# An antibody Fv against a DUF1496 domain protein

Our target is a DUF1496 domain-containing protein from Pseudomonadota: MSEKVSVEAMDHSKKNSPVAGPIEEESTVMLDQASKVCYWNDQEFNEGQFIECEGSEYECTFGQWIKGS

Our starting Fv, with heavy (HC) and light (LC) chains each numbered sequentially: VH: QVQLPESGPRLVKPSETLSLTCSVSGEGASFSGAYQTWIRQHPGKGLEWIGNIFGKRSINYSPSLKTRLTISIDTSKNQFYLRLNSATAADTAVYYCARYAMFLRLRSRKLEYDMVWGQGTTVTVSS VL: DIVMTQSPLSLPVTPGEPASISCRSSQSLSMSYGRNFLDWYLQKPGQSPQLLIYLASNRYSGVPDRFSGSGSGTYFTLKISRVEAEDVGVYYCMQNLSPVYTFGQGTKVEIK

Computed backbone of the complex, before any changes:
């Protein structure tokens, strides 16, 4: 069971899900409830999976990456 | 306060297409960021989710209706539509439209819902 | 499809008394952060359904505090601490985890 995957920096020429955050921001994000997967550089991840890139943590939440601190 | 009146023919002949329109109006009536949803209720029975559409990307249909069902949207008119081909008596029901949105508050990670239903329209499929 | 099973299907009540409705799902409705994608609706006679409880335990805006929801995974309960005459109607649970979204059969609550 993998809890967190390290990934390379986002290549905008590849398929990537939108990024929201960082979490410290005072905002709300509308979610596509039917979406249960996120993409990072053409790689597919499931709802609730965490990835790490360049010291930042991202969680797949309803088709979006929620950036941690 | 969002309002979602349903409209369309109340009597449909068997084998014809059942067509309904949901007109969305009122404060906060943007289609952006929300699901436009159809639900039906057969006489004396419970609720059945039919399908929804989120923008131009996410369209979901009930598998039992998928081969006959089209849900579409016209953002310039603030309307969304239900088309159910090859109607039978089994399609007789009250049809509801609904607008549903799910929001995530980033700092707290709290999920919140916003839900509005239309008043429903009865469609009878009969010769 | 995720099958939702309600119990009881008919619930005669006396005003002022508590009431309880259960809902069981054929699959877990749990996700991250303790979220359970189970919603409760009330359809009063002659009206459209209205949302009462979302995510198993959160009261929707304007819903009286005599309504409460609880449960996780595959088993959920809606409670009315003191039933009022205006609470009559049909109560539905619905899984809101994934399409196809599915409702329970409904529980008809009526004054006896």
């Amino acid at each position: 069971m993998s809890e967190k995957v390290s990934v390379e920096a986002m290549d905008h020429s590849k398929k990537n899900s939108p990024v929201a955050g960082p979490i410290e921001e005072e905002s709300t994000v509308m979610l596509d409830q039917a979406s249960k997967v996120c993409y990072w550089n053409d790689q597919e991840f499931n709802e609730g999976q965490f990835i790490e890139c360049e010291g930042s943590e991202y969680e797949c939440t309803f088709g979006q990456w929620i950036k941690g601190s | 306060q969002v309002q979602l009146p349903e409209s369309g023919p109340r009597l449909v002949k068997p084998s014809e297409t059942l067509s309904l329109t949901c007109s969305v109006s009122g404060e906060g009536a943007s289609f952006s960021g929300a699901y436009q949803t159809w639900i039906r209720q057969h006489p004396g029975k419970g609720l059945e989710w039919i399908g929804n559409i989120f923008g131009k990307r996410s369209i979901n249909y009930s598998p039992s209706l998928k081969t006959r069902l089209t849900i579409s949207i016209d953002t310039s008119k603030n309307q969304f539509y239900l088309r159910l081909n090859s109607a039978t008596a089994a399609d007789t029901a009250v049809y509801y439209c609904a607008r549903y949105a799910m929001f995530l508050r980033l700092r707290s990670r709290k999920l919140e819902y916003d839900m509005v239903w239309g008043q429903g329209t009865t469609v009878t499929v009969s010769s | 499809d995720i099958v939702m099973t309600q119990s009881p299907l008919s619930l005669p009540v006396t005003p002022g008394e508590p009431a309880s409705i259960s809902c069981r799902s054929s699959q877990s409705l749990s996700m991250s952060y303790g979220r359970n994608f189970l919603d409760w609706y009330l359809q009063k006679p002659g009206q459209s359904p209205q949302l009462l409880i979302y995510l198993a335990s959160n009261r929707y805006s304007g819903v009286p505090d005599r309504f409460s929801g609880s449960g996780s995974g595959t088993y959920f309960t809606l409670k009315i601490s003191r039933v009022e005459a205006e609470d009559v109607g049909v109560y539905y649970c619905m899984q809101n985890l994934s399409p196809v979204y599915t409702f329970g059969q409904g529980t008809k609550v009526e004054i006896k």

Every structure and effect you will see comes from computational prediction, and none has been confirmed by experiment.

## 1. HC S58T

We begin with HC S58T, in CDR-H2, and predicted affinity is essentially unchanged. Serine only grazes target D32, and threonine, with its extra methyl group, does the same. LC P99 loses its packing on target A34, at no apparent cost. The starting design remains the incumbent, our best so far.

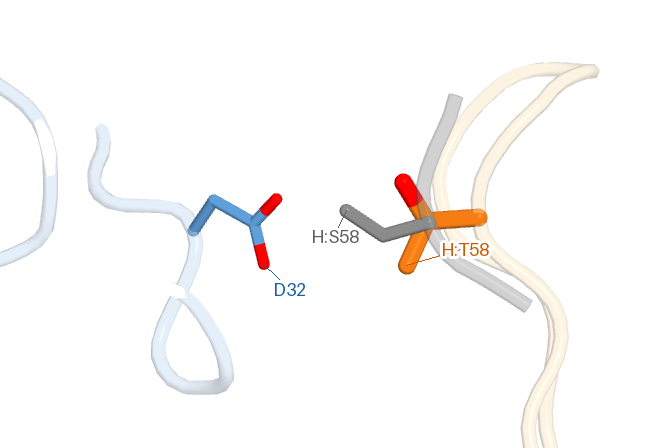
HC S58T near target D32, with the old side chain in gray, the new one in orange and target residues in blue. Throughout, dashed lines are the polar contacts of just the one model drawn; a bond that most other predictions lack is treated as absent in the text.

## 2. HC F54H, F103L, L104S, R109K

This mutant combines HC F54H, F103L, L104S and R109K, and the predicted effect is negative. In the incumbent, HC F54 rests on target D32, HC F103 on target M30, and HC L104 on target L31 and I66. HC R109 forms a salt bridge with target E59.

The mutant cannot be placed reliably, so its contacts are unknown. Smaller or more polar side chains may cover the hydrophobic patch less well, but we cannot blame any one swap.

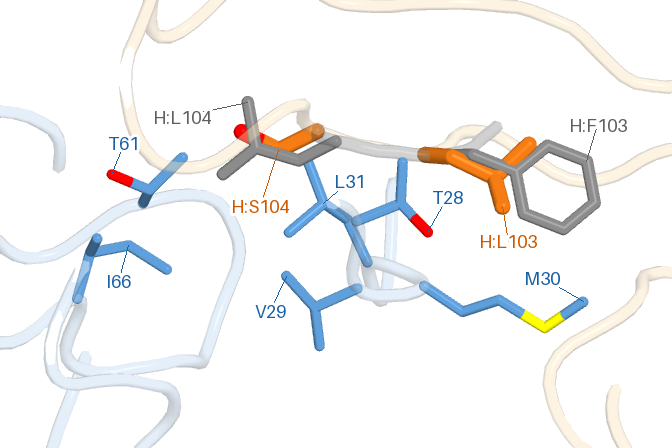
HC L104S and F103L beside target T28, V29, M30, L31, T61 and I66.

## 3. HC S58Y, F103L; LC M31V, S32Q

With HC S58Y and F103L plus LC M31V and S32Q, predicted affinity falls. HC S58 and LC S32 are peripheral, but LC M31, in CDR-L1, lies against target K36, E47 and F62. Valine may be too short for that job, and leucine lacks the flat ring that HC F103 offers target M30. With no trustworthy pose, both ideas remain guesses.

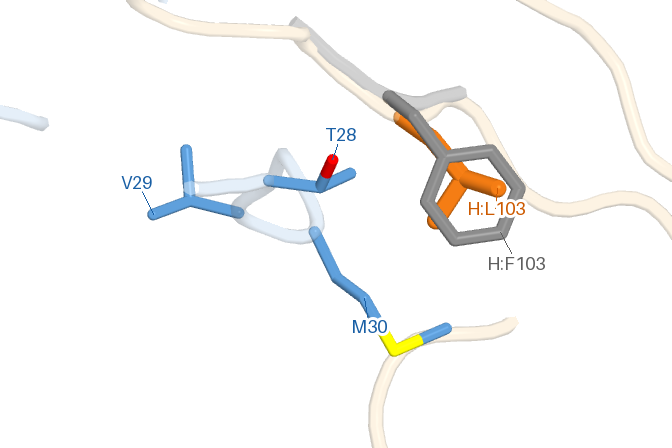
HC F103L beside target T28, V29 and M30.

## 4. HC G33R, R107E; LC Y33Q, F37E

Now take HC G33R and R107E with LC Y33Q and F37E. The predicted effect is negative, and the binding mode is uncertain.

Look at the charges. HC R107 pairs with target E26 in an acidic loop, where glutamate would probably be repelled. The mutant also gives up the rings of LC Y33, which hydrogen-bonds to target E59, and LC F37, which meets target F62. Any of these could contribute.

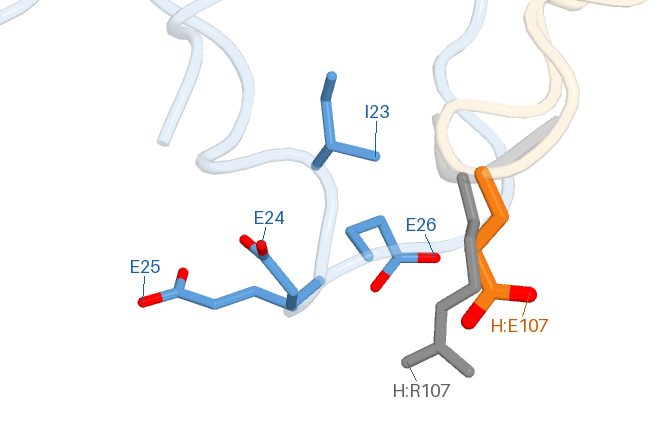
HC R107E beside target I23, E24, E25 and E26.

## 5. HC Y35F, L104E, R107W; LC Y101F

Predicted affinity falls when we combine HC Y35F, L104E and R107W with LC Y101F. HC Y35 loses the hydroxyl it uses for hydrogen bonding around target D32, while LC Y101 has little contact to lose. In CDR-H3, we put an acid against target L31 and I66 and remove the positive partner of target E26. Both look costly, though no dependable pose emerges to confirm that.

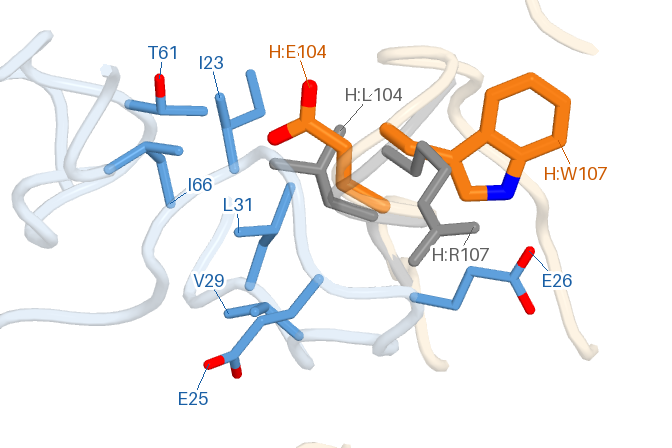
HC L104E and R107W beside target I23, E25, E26, V29, L31, T61 and I66.

## 6. HC Y100F, L104E, R107G, R109L

Here HC Y100F, L104E, R107G and R109L all sit in CDR-H3, and the predicted effect is strongly negative. In the incumbent, the tyrosine hydrogen-bonds to target Q33, and the arginines pair with target E26 and E59. We have no reliable structure, but trading away positive charge and adding an acid plausibly suits this acidic target poorly.

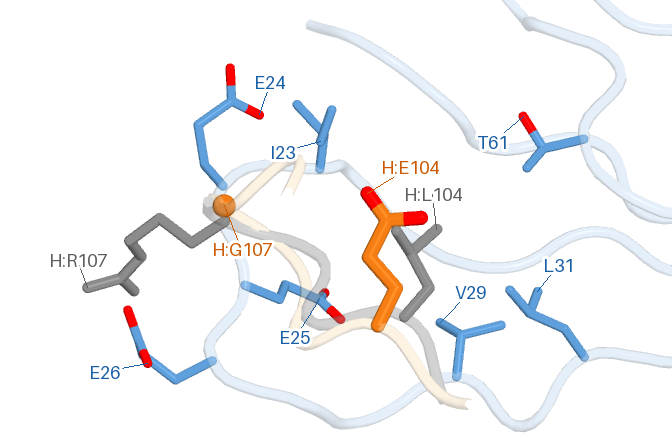
HC L104E and R107G beside target I23, E24, E25, E26, V29, L31 and T61.

## 7. HC Y100F

HC Y100F on its own has a neutral predicted effect. Tyrosine both hydrogen-bonds to target Q33 and rests against it, whereas phenylalanine hardly reaches it. LC P99 also slips off target A34. So this hydrogen bond appears dispensable, and the previous mutant's loss probably involves its other swaps. We keep the incumbent.

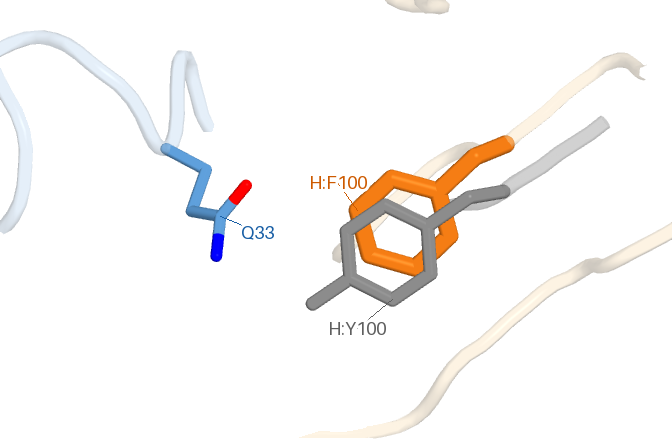
HC Y100F beside target Q33.

## 8. HC L104I

For HC L104I, predicted affinity holds about level. Isoleucine keeps the main-chain hydrogen bond to target V29 and the packing on target L31 and I66, although LC P99 again leaves target A34. The site seems to accept either branching pattern in a hydrocarbon side chain of this size. Leucine stays.

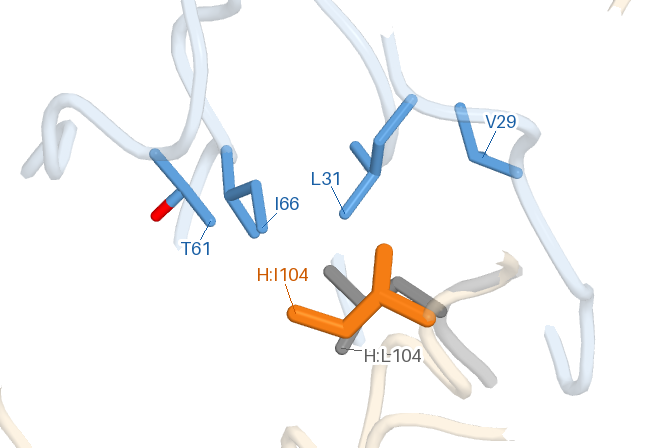
HC L104I beside target V29, L31, T61 and I66.

## 9. HC Y35T

We turn to HC Y35T, in CDR-H1, and predicted affinity rises. Tyrosine packs on target Q33 and hydrogen-bonds to target D32 and the backbone of target Q33 and A34. Threonine makes no lasting contact. Hydrogen bonds from HC Y100 and LC N96 to target Q33 also go, as does the packing of HC L106 on target V29.

These losses do not explain the gain. Perhaps removing a bulky ring lets the target's loop settle more comfortably. This mutant becomes the incumbent.

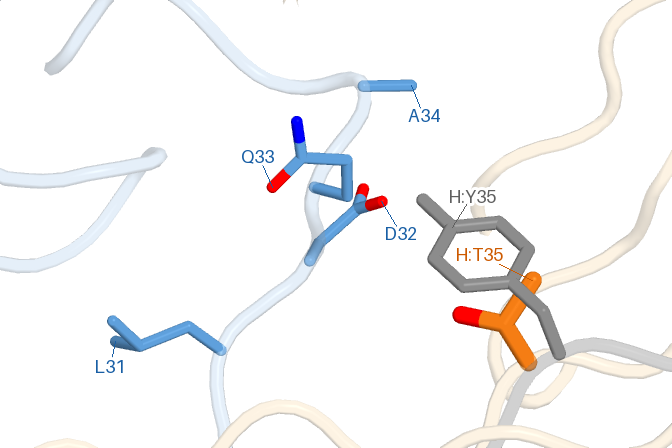
HC Y35T beside target L31, D32, Q33 and A34.

## 10. HC S32N, N60R, A101V, M102F

On that background we make HC S32N, N60R, A101V and M102F, and the predicted effect is positive. HC R60, in CDR-H2, forms a salt bridge with target D32 and leans on target A34, which asparagine only brushed. HC V101 now packs on target M30. HC F102 keeps methionine's backbone bond to target L31 and its contacts with target L31, Q33 and F62. HC N32 stays peripheral.

Nearby, packing on target V29 shifts from HC L104 to HC L106, HC R107 gains a backbone bond to target E25, and HC L111 reaches target F62. Charge pairing and fuller packing could both help, but we cannot divide the credit. All four swaps enter the incumbent.

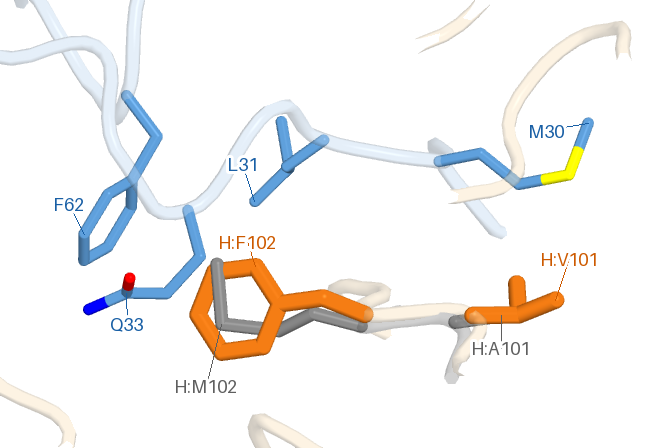
HC M102F and A101V beside target M30, L31, Q33 and F62.

## 11. HC L106Y, R107N, L111F; LC F37W

With HC L106Y, R107N and L111F plus LC F37W, predicted affinity falls sharply. The new rings all touch more of the target: HC Y106 adds target G21, P22 and the backbone of target K67, HC F111 adds target L31 and T61, and LC W37 adds target Q33.

But HC N107 loses arginine's salt bridge to target E26 and its backbone bonds to target I23 and E25. HC F103 also leaves target M30, and HC R109 leaves target I23. The extra bulk apparently cannot make up for a loosened CDR-H3.

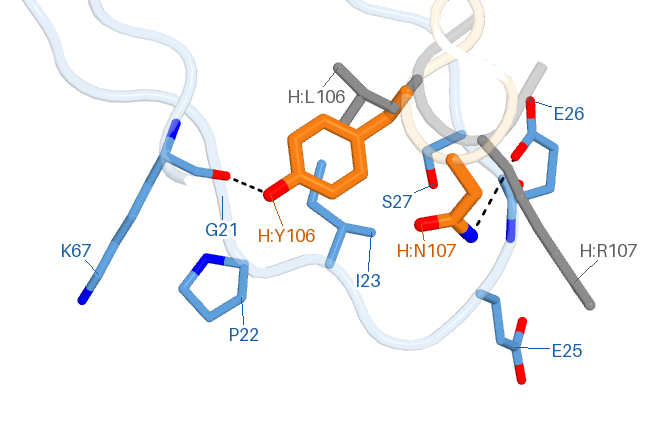
HC L106Y and R107N beside target G21, P22, I23, E25, E26, S27 and K67.

## 12. HC N32W, S58F, R60S, L106I

The predicted effect of HC N32W, S58F, R60S and L106I is strongly negative. HC W32 gains packing on target M30 and HC F58 stays marginal, while HC S60 gives up the salt bridge to target D32. HC I106 trades target I23 and I66 for target A20 and G21.

Notice that HC R107, though unchanged, loses its backbone bonds to target I23 and E25. The missing charge, the disturbed loop or both could be responsible.

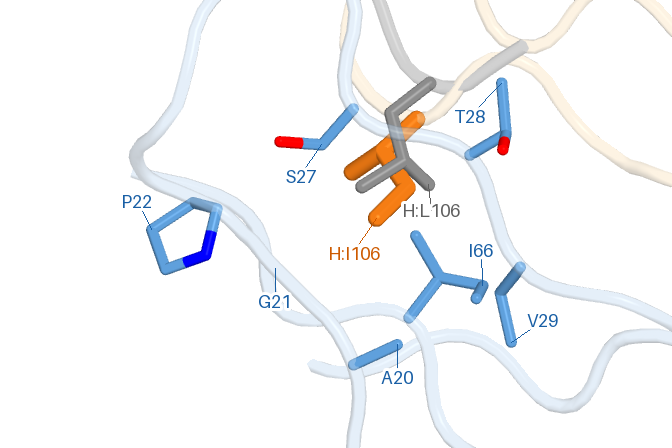
HC L106I beside target A20, G21, P22, S27, T28, V29 and I66.

## 13. HC L104F, L106S, L111Q; LC S98R

HC L104F, L106S and L111Q come together with LC S98R, and predicted affinity falls a long way. The incumbent's HC leucines cover target I23, V29, F62 and I66, while LC S98 just skims target Q33. Serine and glutamine would cover that hydrophobic surface poorly, and phenylalanine might crowd it. This is inference, since the pose is unresolved.

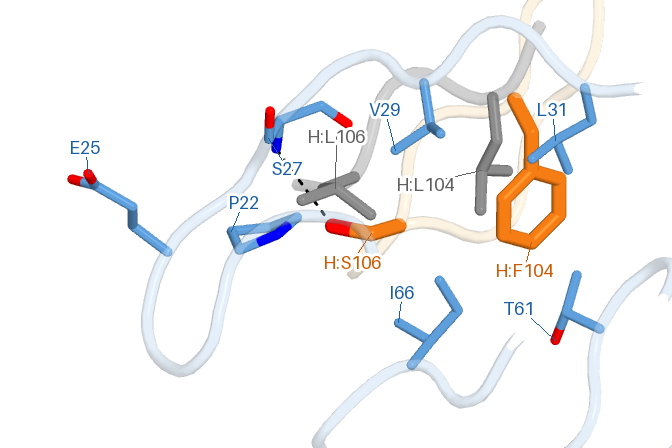
HC L106S and L104F beside target P22, E25, S27, V29, L31, T61 and I66.

## 14. HC L104W, L106Y; LC F37Y, L97V

For HC L104W and L106Y with LC F37Y and L97V, we see a large negative predicted effect and no credible pose. The LC swaps are modest, adding a hydroxyl near target F62 and shortening a residue that binds through its backbone. The HC swaps put big rings where both leucines meet target I66. Crowding there could disrupt the neighboring main-chain pairing.

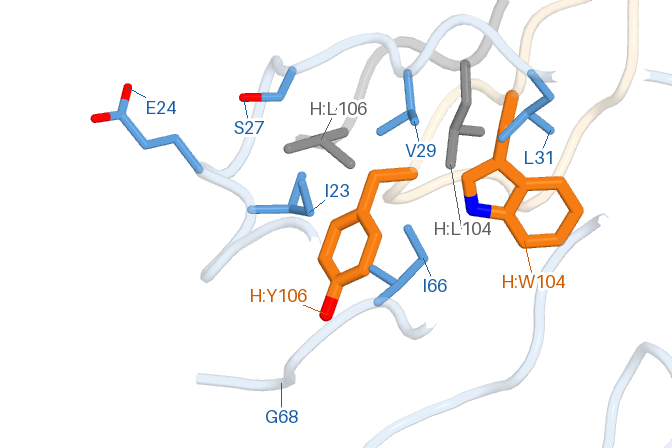
HC L106Y and L104W beside target I23, E24, S27, V29, L31, I66 and G68.

## 15. HC L106V; LC M31G, L97H, S98A

Predicted affinity falls steeply with HC L106V and LC M31G, L97H and S98A. HC V106 still holds target S27 and V29 but misses target I23 and I66, and HC R107 again loses its backbone bonds. LC G31 abandons methionine's contacts with target K36, E47 and F62.

LC H97 keeps the backbone bond to target K36 but loses the one to target Q33, and LC A98 makes no stable contact. LC N96 engages target Q33 more closely, apparently too little to offset the lost packing.

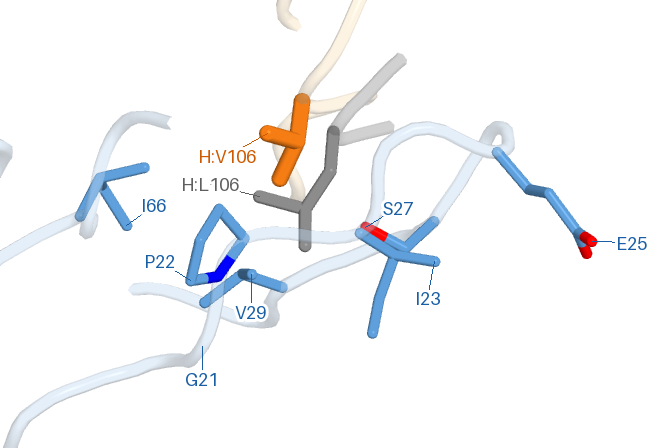
HC L106V beside target G21, P22, I23, E25, S27, V29 and I66.

## 16. HC L104D, L111F; LC Y33F, Y101R

Consider HC L104D and L111F with LC Y33F and Y101R: the predicted effect is strongly negative. Aspartate brings charge to the hydrophobic site at target I66, and phenylalanine adds bulk near target F62. The LC swaps remove the tyrosines that hydrogen-bond to target E59 and Q33. Burying an acid is a plausible problem, but the pose is too uncertain to tell.

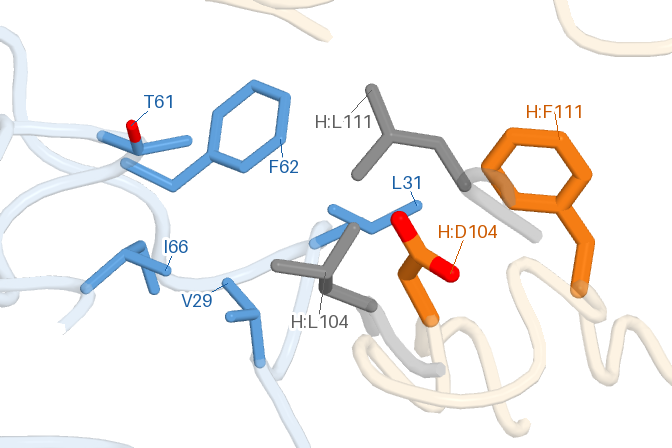
HC L104D and L111F beside target V29, L31, T61, F62 and I66.

## 17. HC F102D, L106T, R107V; LC L97G

When we make HC F102D, L106T and R107V with LC L97G, predicted affinity falls heavily. We lose the ring against target L31 and F62, the leucine against target I23, V29 and I66, and the charge facing target E26. Glycine may also loosen CDR-L3 near target Q33 and K36. No convincing pose remains, and the causes cannot be separated.

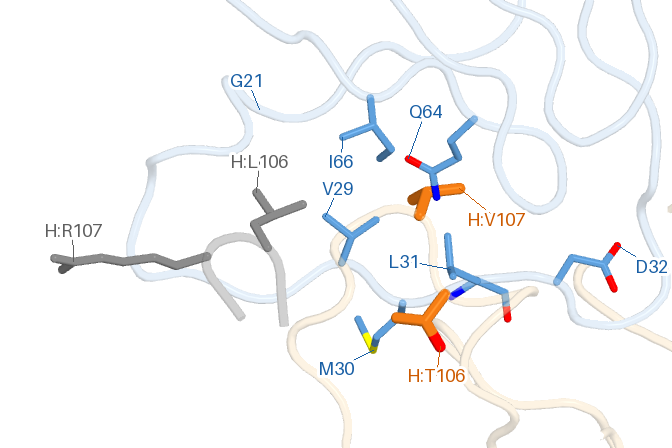
HC L106T and R107V, with the mutant overlaid on the incumbent's pose, shown with target G21, V29, M30, L31, D32, Q64 and I66.

## What this target wants

The best design is mutant 10, carrying HC S32N, Y35T, N60R, A101V and M102F. Its predicted affinity is far above that of the starting design, and its modelled interface is moderately confident.

Its sequence is: VH: QVQLPESGPRLVKPSETLSLTCSVSGEGASFNGATQTWIRQHPGKGLEWIGNIFGKRSIRYSPSLKTRLTISIDTSKNQFYLRLNSATAADTAVYYCARYVFFLRLRSRKLEYDMVWGQGTTVTVSS VL: DIVMTQSPLSLPVTPGEPASISCRSSQSLSMSYGRNFLDWYLQKPGQSPQLLIYLASNRYSGVPDRFSGSGSGTYFTLKISRVEAEDVGVYYCMQNLSPVYTFGQGTKVEIK

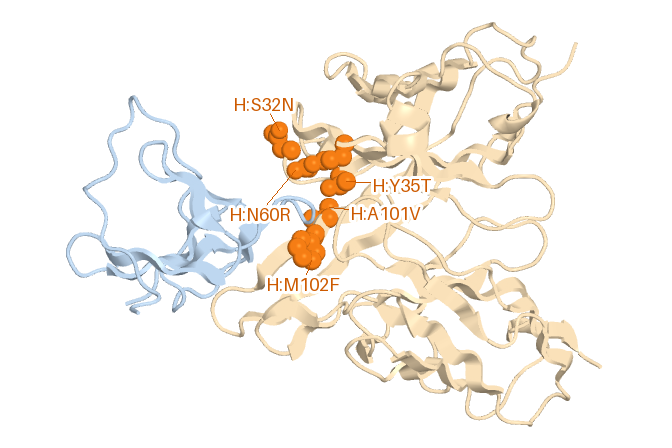
The final complex, with the target in pale blue, the binder in pale orange and side chains that differ from the start as orange spheres.

So what do the predictions favor? First, a CDR-H3 that runs along the target's strand, with HC F102, L104 and L106 pairing backbone to backbone with target L31, V29 and S27. They favor hydrophobic side chains here: valine and phenylalanine at HC 101 and 103 over target M30, phenylalanine at HC 102, leucine or isoleucine at HC 104, and leucine at HC 106 and 111.

Second, they favor arginine at HC 60 and 107, facing target D32 and E26. LC M31 and F37 add packing on target F62, while LC Y33 and Y101 hydrogen-bond to target E59 and Q33. At HC 35, the small threonine is preferred to tyrosine despite making fewer contacts.

The predictions argue against acids or large rings at HC 104, replacing HC L106, and removing the charge at HC 107. Those warnings come from combined swaps, so treat them as patterns rather than isolated effects.